Engineer: The target is a non-hydrolyzing UDP-N-acetylglucosamine 2-epimerase from Bacillota: MAQIFITGNTGIDALHYTVRNDFYHPEIEWAKGSRLIAVTAHKRENLGEPMRDMFRAIRRIVEEFTDVKVIYPVHLNPQVRKIADEEFGGCERIHLIEPLDVVEFHNLMKASYLIMTDSGGIQEEAPALGKPVLVMRDTTERPEGVEAGTLKLAGTKMEDIYRECRRLLTEPEIYRRMSEARNKELPHD

The starting design is a 64-residue minibinder: QSISKAELRRRLEALIRSSQNKYIRKQARKLLRKLARPRPDIAAILRYYKAAEAKDEQEKADNQ

Modelled complex:
Amino acid sequence: MAQIFITGNTGIDALHYTVRNDFYHPEIEWAKGSRLIAVTAHKRENLGEPMRDMFRAIRRIVEEFTDVKVIYPVHLNPQVRKIADEEFGGCERIHLIEPLDVVEFHNLMKASYLIMTDSGGIQEEAPALGKPVLVMRDTTERPEGVEAGTLKLAGTKMEDIYRECRRLLTEPEIYRRMSEARNKELPHD
Amino acid sequence: QSISKAELRRRLEALIRSSQNKYIRKQARKLLRKLARPRPDIAAILRYYKAAEAKDEQEKADNQ
């Protein structure tokens, strides 16, 4: 039975219009020449220790790999600011920035080497751009991406997140396999 | 680096009028809106303006 989808999803079709060769954003420009990790993590249930574990993993990655930069669009409420101050300190290669609009975010994904997220909201766009996705959760409501190999559940513990991220930075065949994987029925770029 | 709010506004307005890159103009307009807020972070706005201005100059040089 065909379904009518009424959605505000910008989807794969929007990428043809939003991802542009002449796009400019100062933070994306700052990251050129690096392996950029885009982070999207905003779920309230993950404030506190899960967020702290994620930040510790990110900090360890950036310290180990000097060619890695991180851009993390986030509402910097007091709790997020506190954890970021404690776990990131003044690390110059981790930038927390204000939330991005859809066009800016699509171009951030295009500029990224990999993406780390605590939600499933980018599961269609990131694979269409060839970008591996680490989902910092124990489960997903979108298992088709895990089955297709376009995203990987990295859990919520520091060591697990660090390990999966490190594999993508150090094992080219694993990276290539994820970046080339495609979900069924997604448009191919 | 010290710059008056009024001078930074004028520079952002000039960038918006002259830049041929619509995304640079969009960023400059965002900075104008931030500059108009109560207690704007002048130093942060200036850093982004300088980055945008430098990119705009590079693009003009590349097109000559």

Where do they meet?

Analyst: Every structure and effect here comes from a computed model of the complex, not from measurement. The binder's second and third helices lie against target Tyr24 and Pro26. The surrounding target surface is largely acidic, including Asp22, Glu27, Glu29, Glu98, Asp101 and Glu104.

Engineer: The first candidate changes binder tyrosine 48 to arginine and lysine 55 to glycine. The tyrosine rests on target Pro26 and Glu27, hydrogen-bonding to the latter. The lysine touches target Tyr24 and forms a salt bridge with Glu29.

Analyst: The pair is expected to reduce affinity sharply. No reliable complex emerges, and the two replacements' effects cannot be separated here.

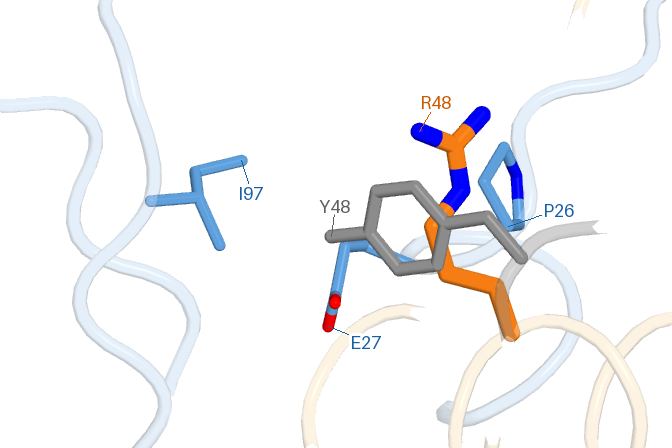
Binder tyrosine 48 (gray) to arginine (orange), overlaid on the earlier pose beside target Pro26, Glu27 and Ile97 (blue). Only one of the repeated predictions is pictured each time, with dashes for its possible hydrogen bonds; only those that persist from model to model count as bonds in the text.

Engineer: What about changing only that tyrosine 48 to lysine?

Analyst: A large loss of affinity is predicted, with no dependable pose. A positive charge near target Glu27 apparently cannot substitute for the ring and its hydroxyl.

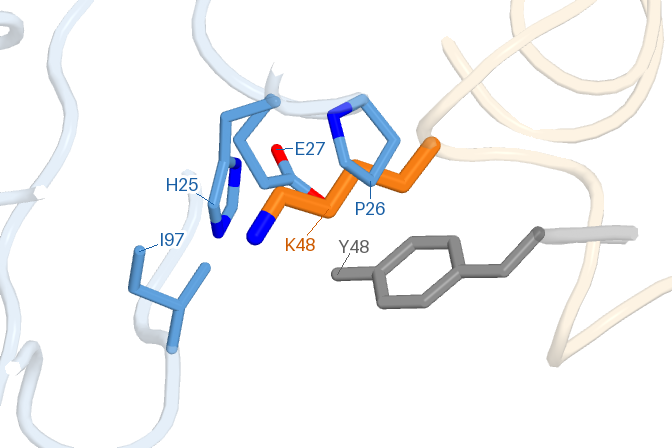
Binder tyrosine 48 to lysine, overlaid near target Pro26 and Glu27.

Engineer: And binder alanine 36 to aspartate? It sits in the second helix without consistent target contact.

Analyst: Expected affinity is essentially unchanged. The aspartate finds no lasting partner either, which probably explains why. The starting design remains the running best.

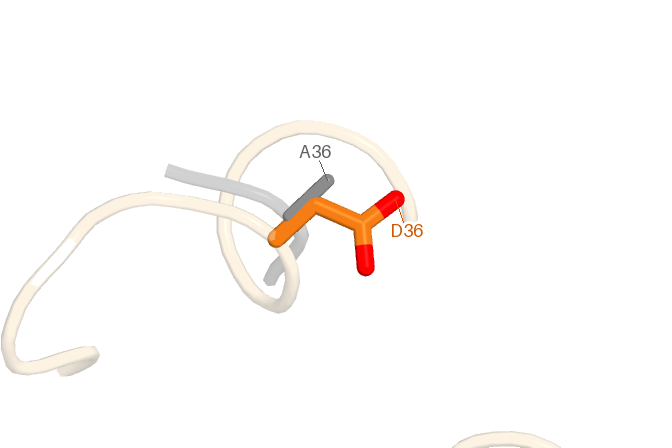
Binder alanine 36 to aspartate, with no target residue nearby.

Engineer: Next come binder glutamine 27 to glutamate and tyrosine 48 to arginine. The glutamine lies against target Tyr24 and Pro26 and hydrogen-bonds to Glu104.

Analyst: This is expected to reduce affinity greatly, and the binder's placement becomes uncertain. Glutamate might repel target Glu104, but losing the tyrosine could be enough.

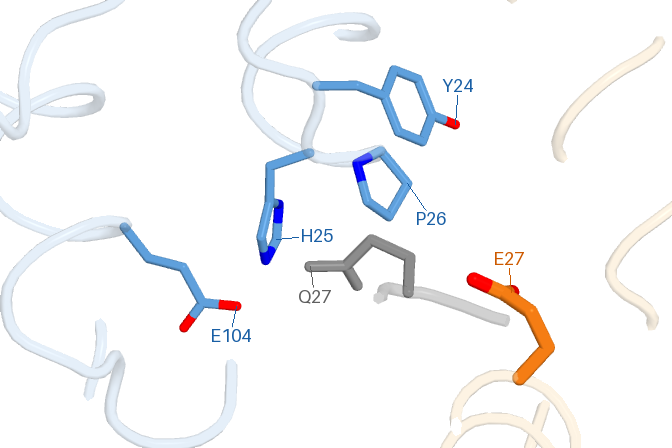
Binder glutamine 27 to glutamate, overlaid near target Tyr24, Pro26 and Glu104.

Engineer: Binder Tyr23, in the second helix, touches target Arg20, Asp22, Phe23 and Tyr24. How does tyrosine 23 to methionine fare?

Analyst: Predicted affinity falls. Methionine reaches the same residues, but binder Asn21 loses its hydrogen bond to the target Asp22 backbone. Binder Lys30 replaces Lys26 in pairing with target Asp101, and binder Lys22 approaches the similarly charged target Arg20. The rigid ring may hold this region in register.

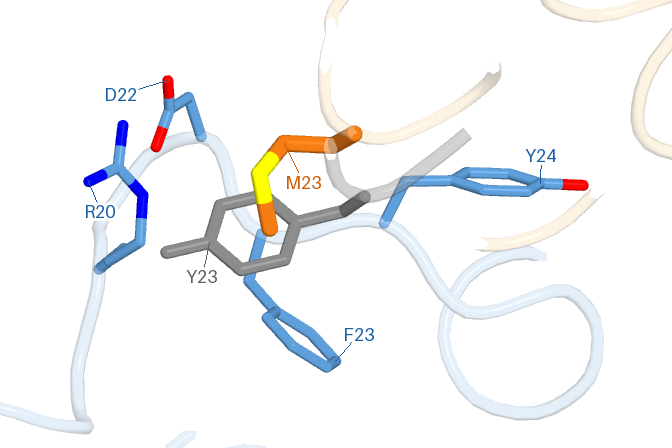
Binder tyrosine 23 to methionine, beside target Arg20, Asp22, Phe23 and Tyr24.

Engineer: What of binder asparagine 21 to isoleucine with alanine 51 to arginine? The asparagine makes that backbone bond from a loop, while the alanine only grazes target Tyr24 and Pro26.

Analyst: Together they are expected to reduce affinity severely, leaving no trustworthy pose. Isoleucine's side chain cannot hydrogen-bond and arginine may crowd the interface, so either could be responsible.

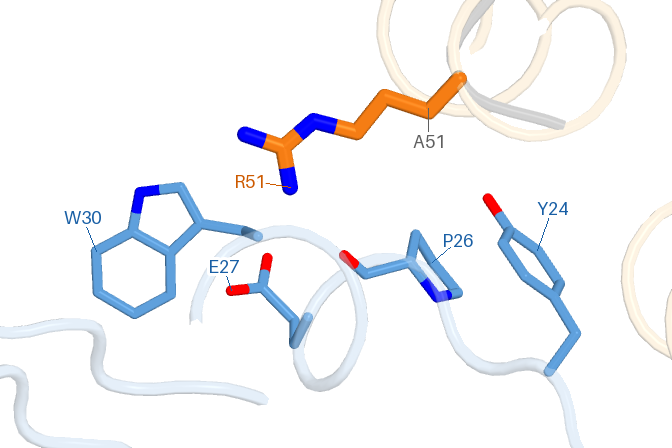
Binder alanine 51 to arginine, overlaid near target Tyr24, Pro26 and Trp30.

Engineer: Back at the residue that hydrogen-bonds to target Glu104, what does binder glutamine 27 to histidine do?

Analyst: Modelled affinity drops steeply. Histidine still lies against target Tyr24 and Pro26 but misses Glu104, suggesting that the hydrogen bond matters.

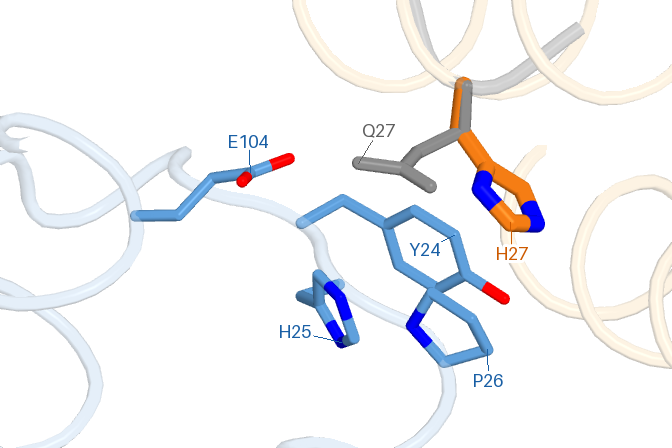
Binder glutamine 27 to histidine, beside target Tyr24, Pro26 and Glu104.

Engineer: And binder asparagine 21 to histidine alone, at the contact with the target Asp22 backbone?

Analyst: Much weaker binding is predicted, without a settled pose. Histidine can donate a hydrogen bond, so the loop may depend on asparagine's size and geometry.

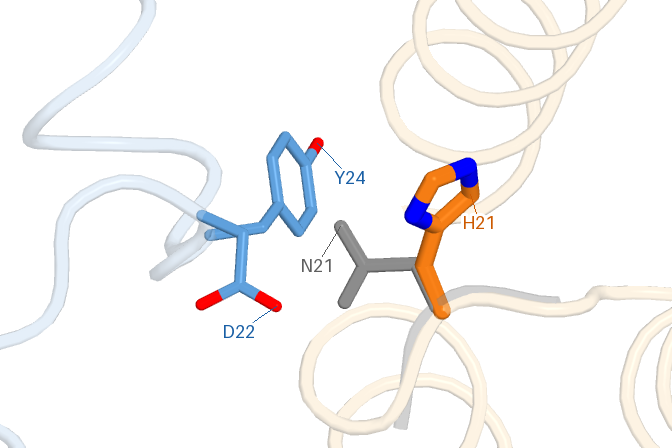
Binder asparagine 21 to histidine, overlaid near target Asp22 and Tyr24.

Engineer: Consider binder isoleucine 24 to alanine with lysine 55 to proline. Both original residues touch target Tyr24.

Analyst: The expected reduction in affinity is large, and the binder cannot be placed reliably. Alanine removes nonpolar bulk and proline may disrupt the third helix, but neither effect is isolated.

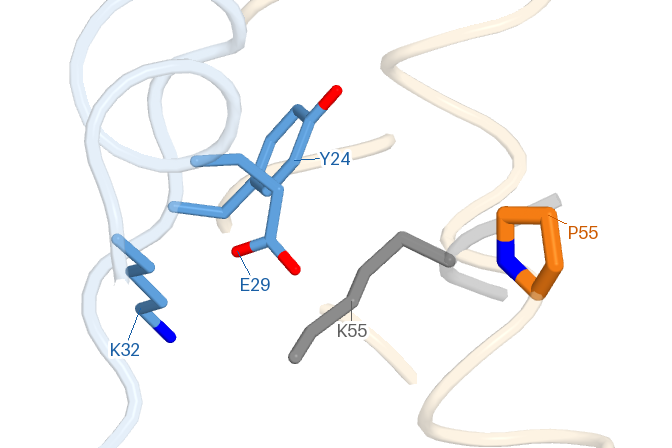
Binder lysine 55 to proline, overlaid near target Tyr24, Glu29 and Lys32.

Engineer: What happens with binder tyrosine 48 to alanine, where the ring meets target Pro26 and Glu27?

Analyst: It is expected to reduce affinity substantially. Alanine merely brushes target Tyr24, and the lost packing and hydrogen bond are the likely cause.

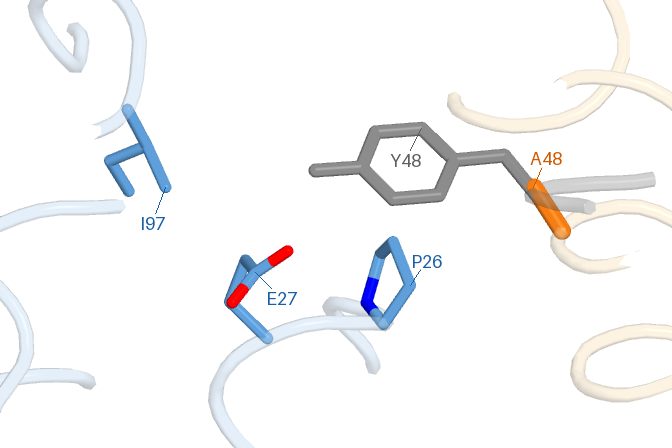
Binder tyrosine 48 to alanine, beside target Pro26, Glu27 and Ile97.

Engineer: Binder Lys30 forms a salt bridge with target Glu104. What about lysine 30 to aspartate?

Analyst: Affinity is predicted to decline. The aspartate sits near that glutamate and probably repels it. New salt bridges, from binder Lys26 to target Glu104 and binder Arg37 to target Glu98, may cushion the loss.

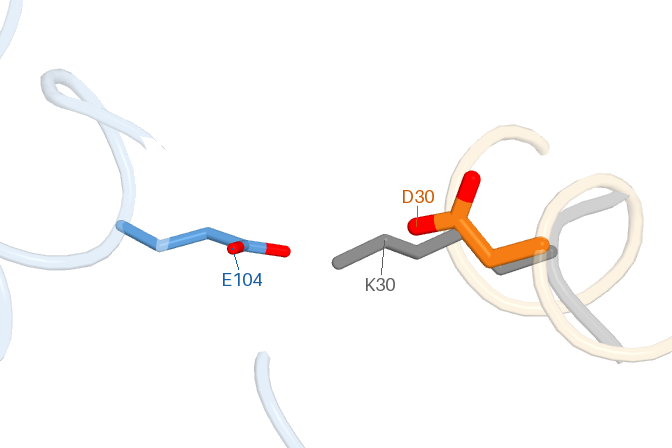
Binder lysine 30 to aspartate, beside target Glu104.

Engineer: And binder lysine 55 to histidine? Besides touching target Tyr24 and pairing with Glu29, the lysine lies near target Lys32.

Analyst: That is expected to reduce affinity. Histidine keeps the contact with target Tyr24 but trades the Glu29 salt bridge for a hydrogen bond, perhaps a poorer match for an acid.

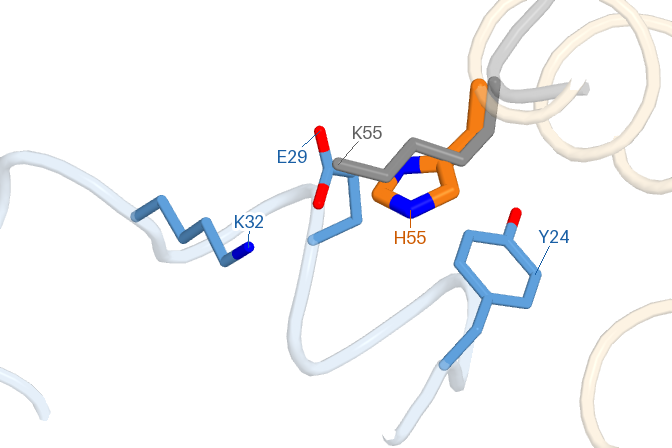
Binder lysine 55 to histidine, beside target Tyr24, Glu29 and Lys32.

Engineer: How about binder tyrosine 48 to tryptophan, again facing target Pro26 and Glu27?

Analyst: Computed affinity is far lower, with no credible pose. An aromatic ring alone seems insufficient, so tyrosine's size, hydroxyl or both probably matter.

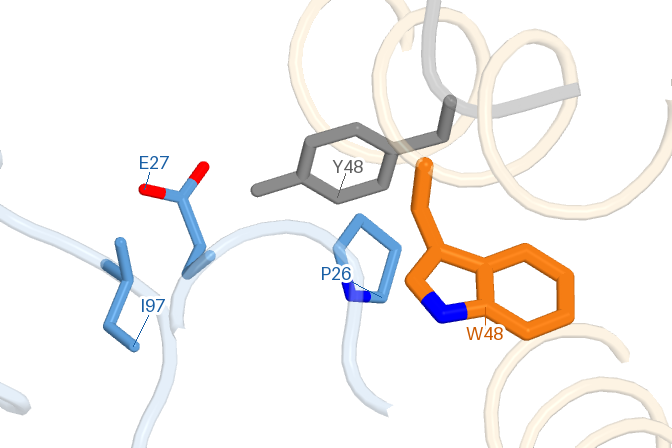
Binder tyrosine 48 to tryptophan, with target Pro26, Glu27 and Ile97.

Engineer: Another candidate combines binder tyrosine 23 to leucine and lysine 55 to methionine, both at positions touching target Tyr24.

Analyst: A major reduction in affinity is expected. The binder adopts a different pose, with leucine skimming target His16 and Tyr17 and methionine against target Tyr17, Thr18, Arg20 and Val103. Changing both contacts may destabilize the original arrangement.

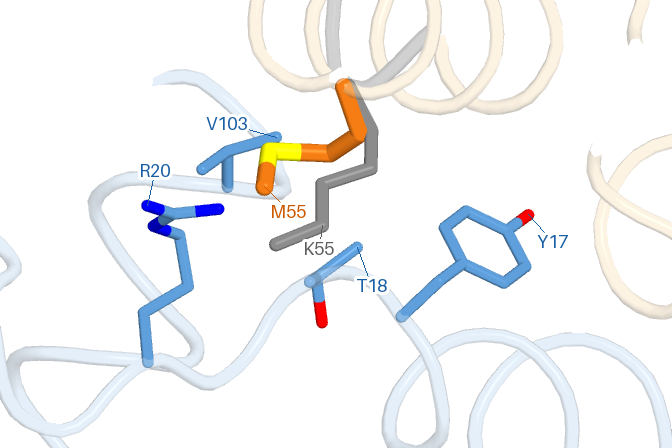
Binder lysine 55 to methionine, with the earlier binder superimposed, near target Tyr17, Thr18, Arg20 and Val103.

Engineer: Binder Ala52, in the third helix, touches target Tyr24 and hydrogen-bonds to it through the binder backbone. What does alanine 52 to glycine do?

Analyst: It is expected to enhance affinity, making this the running best. Glycine keeps the hydrogen bond but gives up the packing, while binder Gln27 gains contact with target His25. Although glycine usually weakens helices, removing the methyl may let the surfaces settle closer.

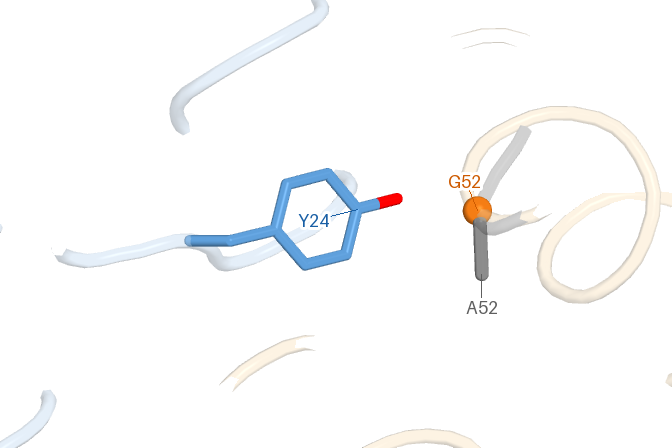
Binder alanine 52 to glycine, beside target Tyr24.

Engineer: On that background come binder alanine 51 to isoleucine and glutamate 57 to alanine. The former scarcely reaches target Tyr24 and Pro26, and the latter has no regular target partner.

Analyst: Predicted affinity rises, and both replacements join the running best. Isoleucine nestles against target Tyr24, Pro26 and Glu29, while binder Ala57 stays uninvolved. Binder Arg47 gains a salt bridge with target Glu27, and the contact with target His25 disappears. Fuller packing is a plausible cause, though neither replacement appears alone.

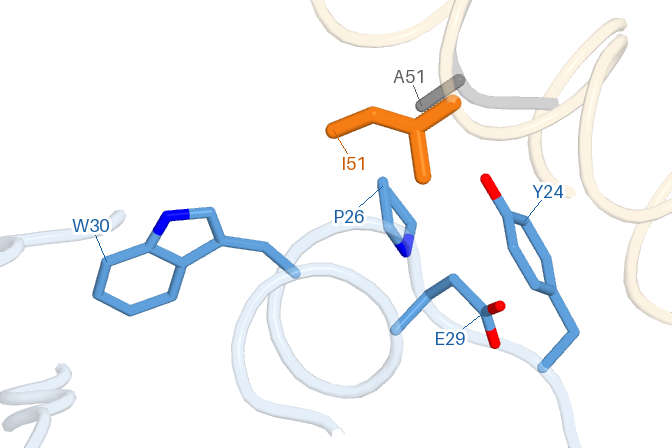
Binder alanine 51 to isoleucine, beside target Tyr24, Pro26, Glu29 and Trp30.

Engineer: What about binder lysine 55 to aspartate? The lysine still touches target Tyr24 and Glu29, near Lys32, though now without the salt bridge.

Analyst: Expected affinity falls sharply, and no pose is convincing. The shorter, acidic side chain probably loses packing and repels target Glu29.

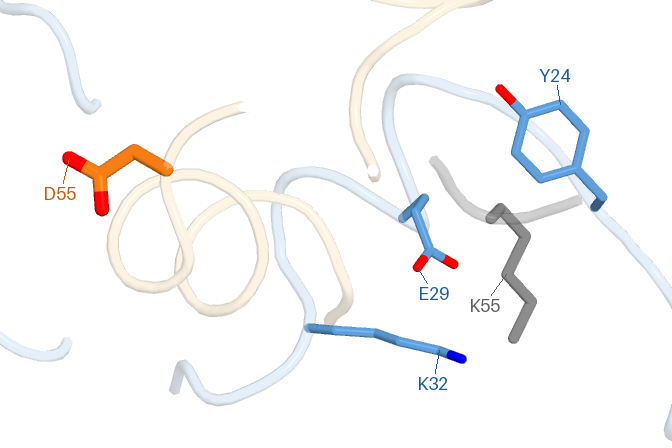
Binder lysine 55 to aspartate, overlaid near target Tyr24, Glu29 and Lys32.

Engineer: Which design is best overall?

Analyst: The one carrying alanine 51 to isoleucine, alanine 52 to glycine and glutamate 57 to alanine. Its interface is modelled with confidence, and the combination is expected to enhance affinity greatly over the start.

Its sequence is: QSISKAELRRRLEALIRSSQNKYIRKQARKLLRKLARPRPDIAAILRYYKIGEAKDAQEKADNQ

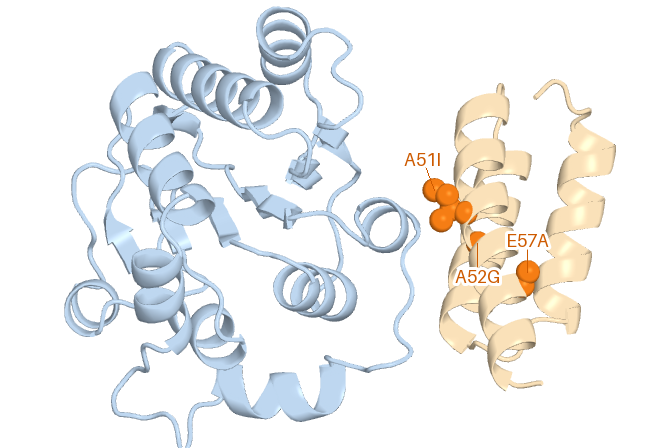
The final complex, with the target pale blue, the binder pale orange and changed side chains as orange spheres.

Engineer: What does this target want from a binder?

Analyst: The predictions favor close packing around target Tyr24 and Pro26. On the binder, that means aromatic Tyr23, nonpolar Ile24 and probably Ile51, and tiny Gly52 with its backbone hydrogen bond. They also favor well-fitted polar groups: binder Asn21 to the target Asp22 backbone, binder Gln27 to target Glu104, and binder Tyr48 to target Glu27. Around these, binder Lys26, Lys30, Lys34 and Arg47 pair with target acids, while the long Lys55 lies along target Tyr24 and Glu29.

They disfavor acids at binder positions 30 and 55, histidine at 21, 27 or 55, methionine at 23, and every replacement tried for Tyr48, even another aromatic.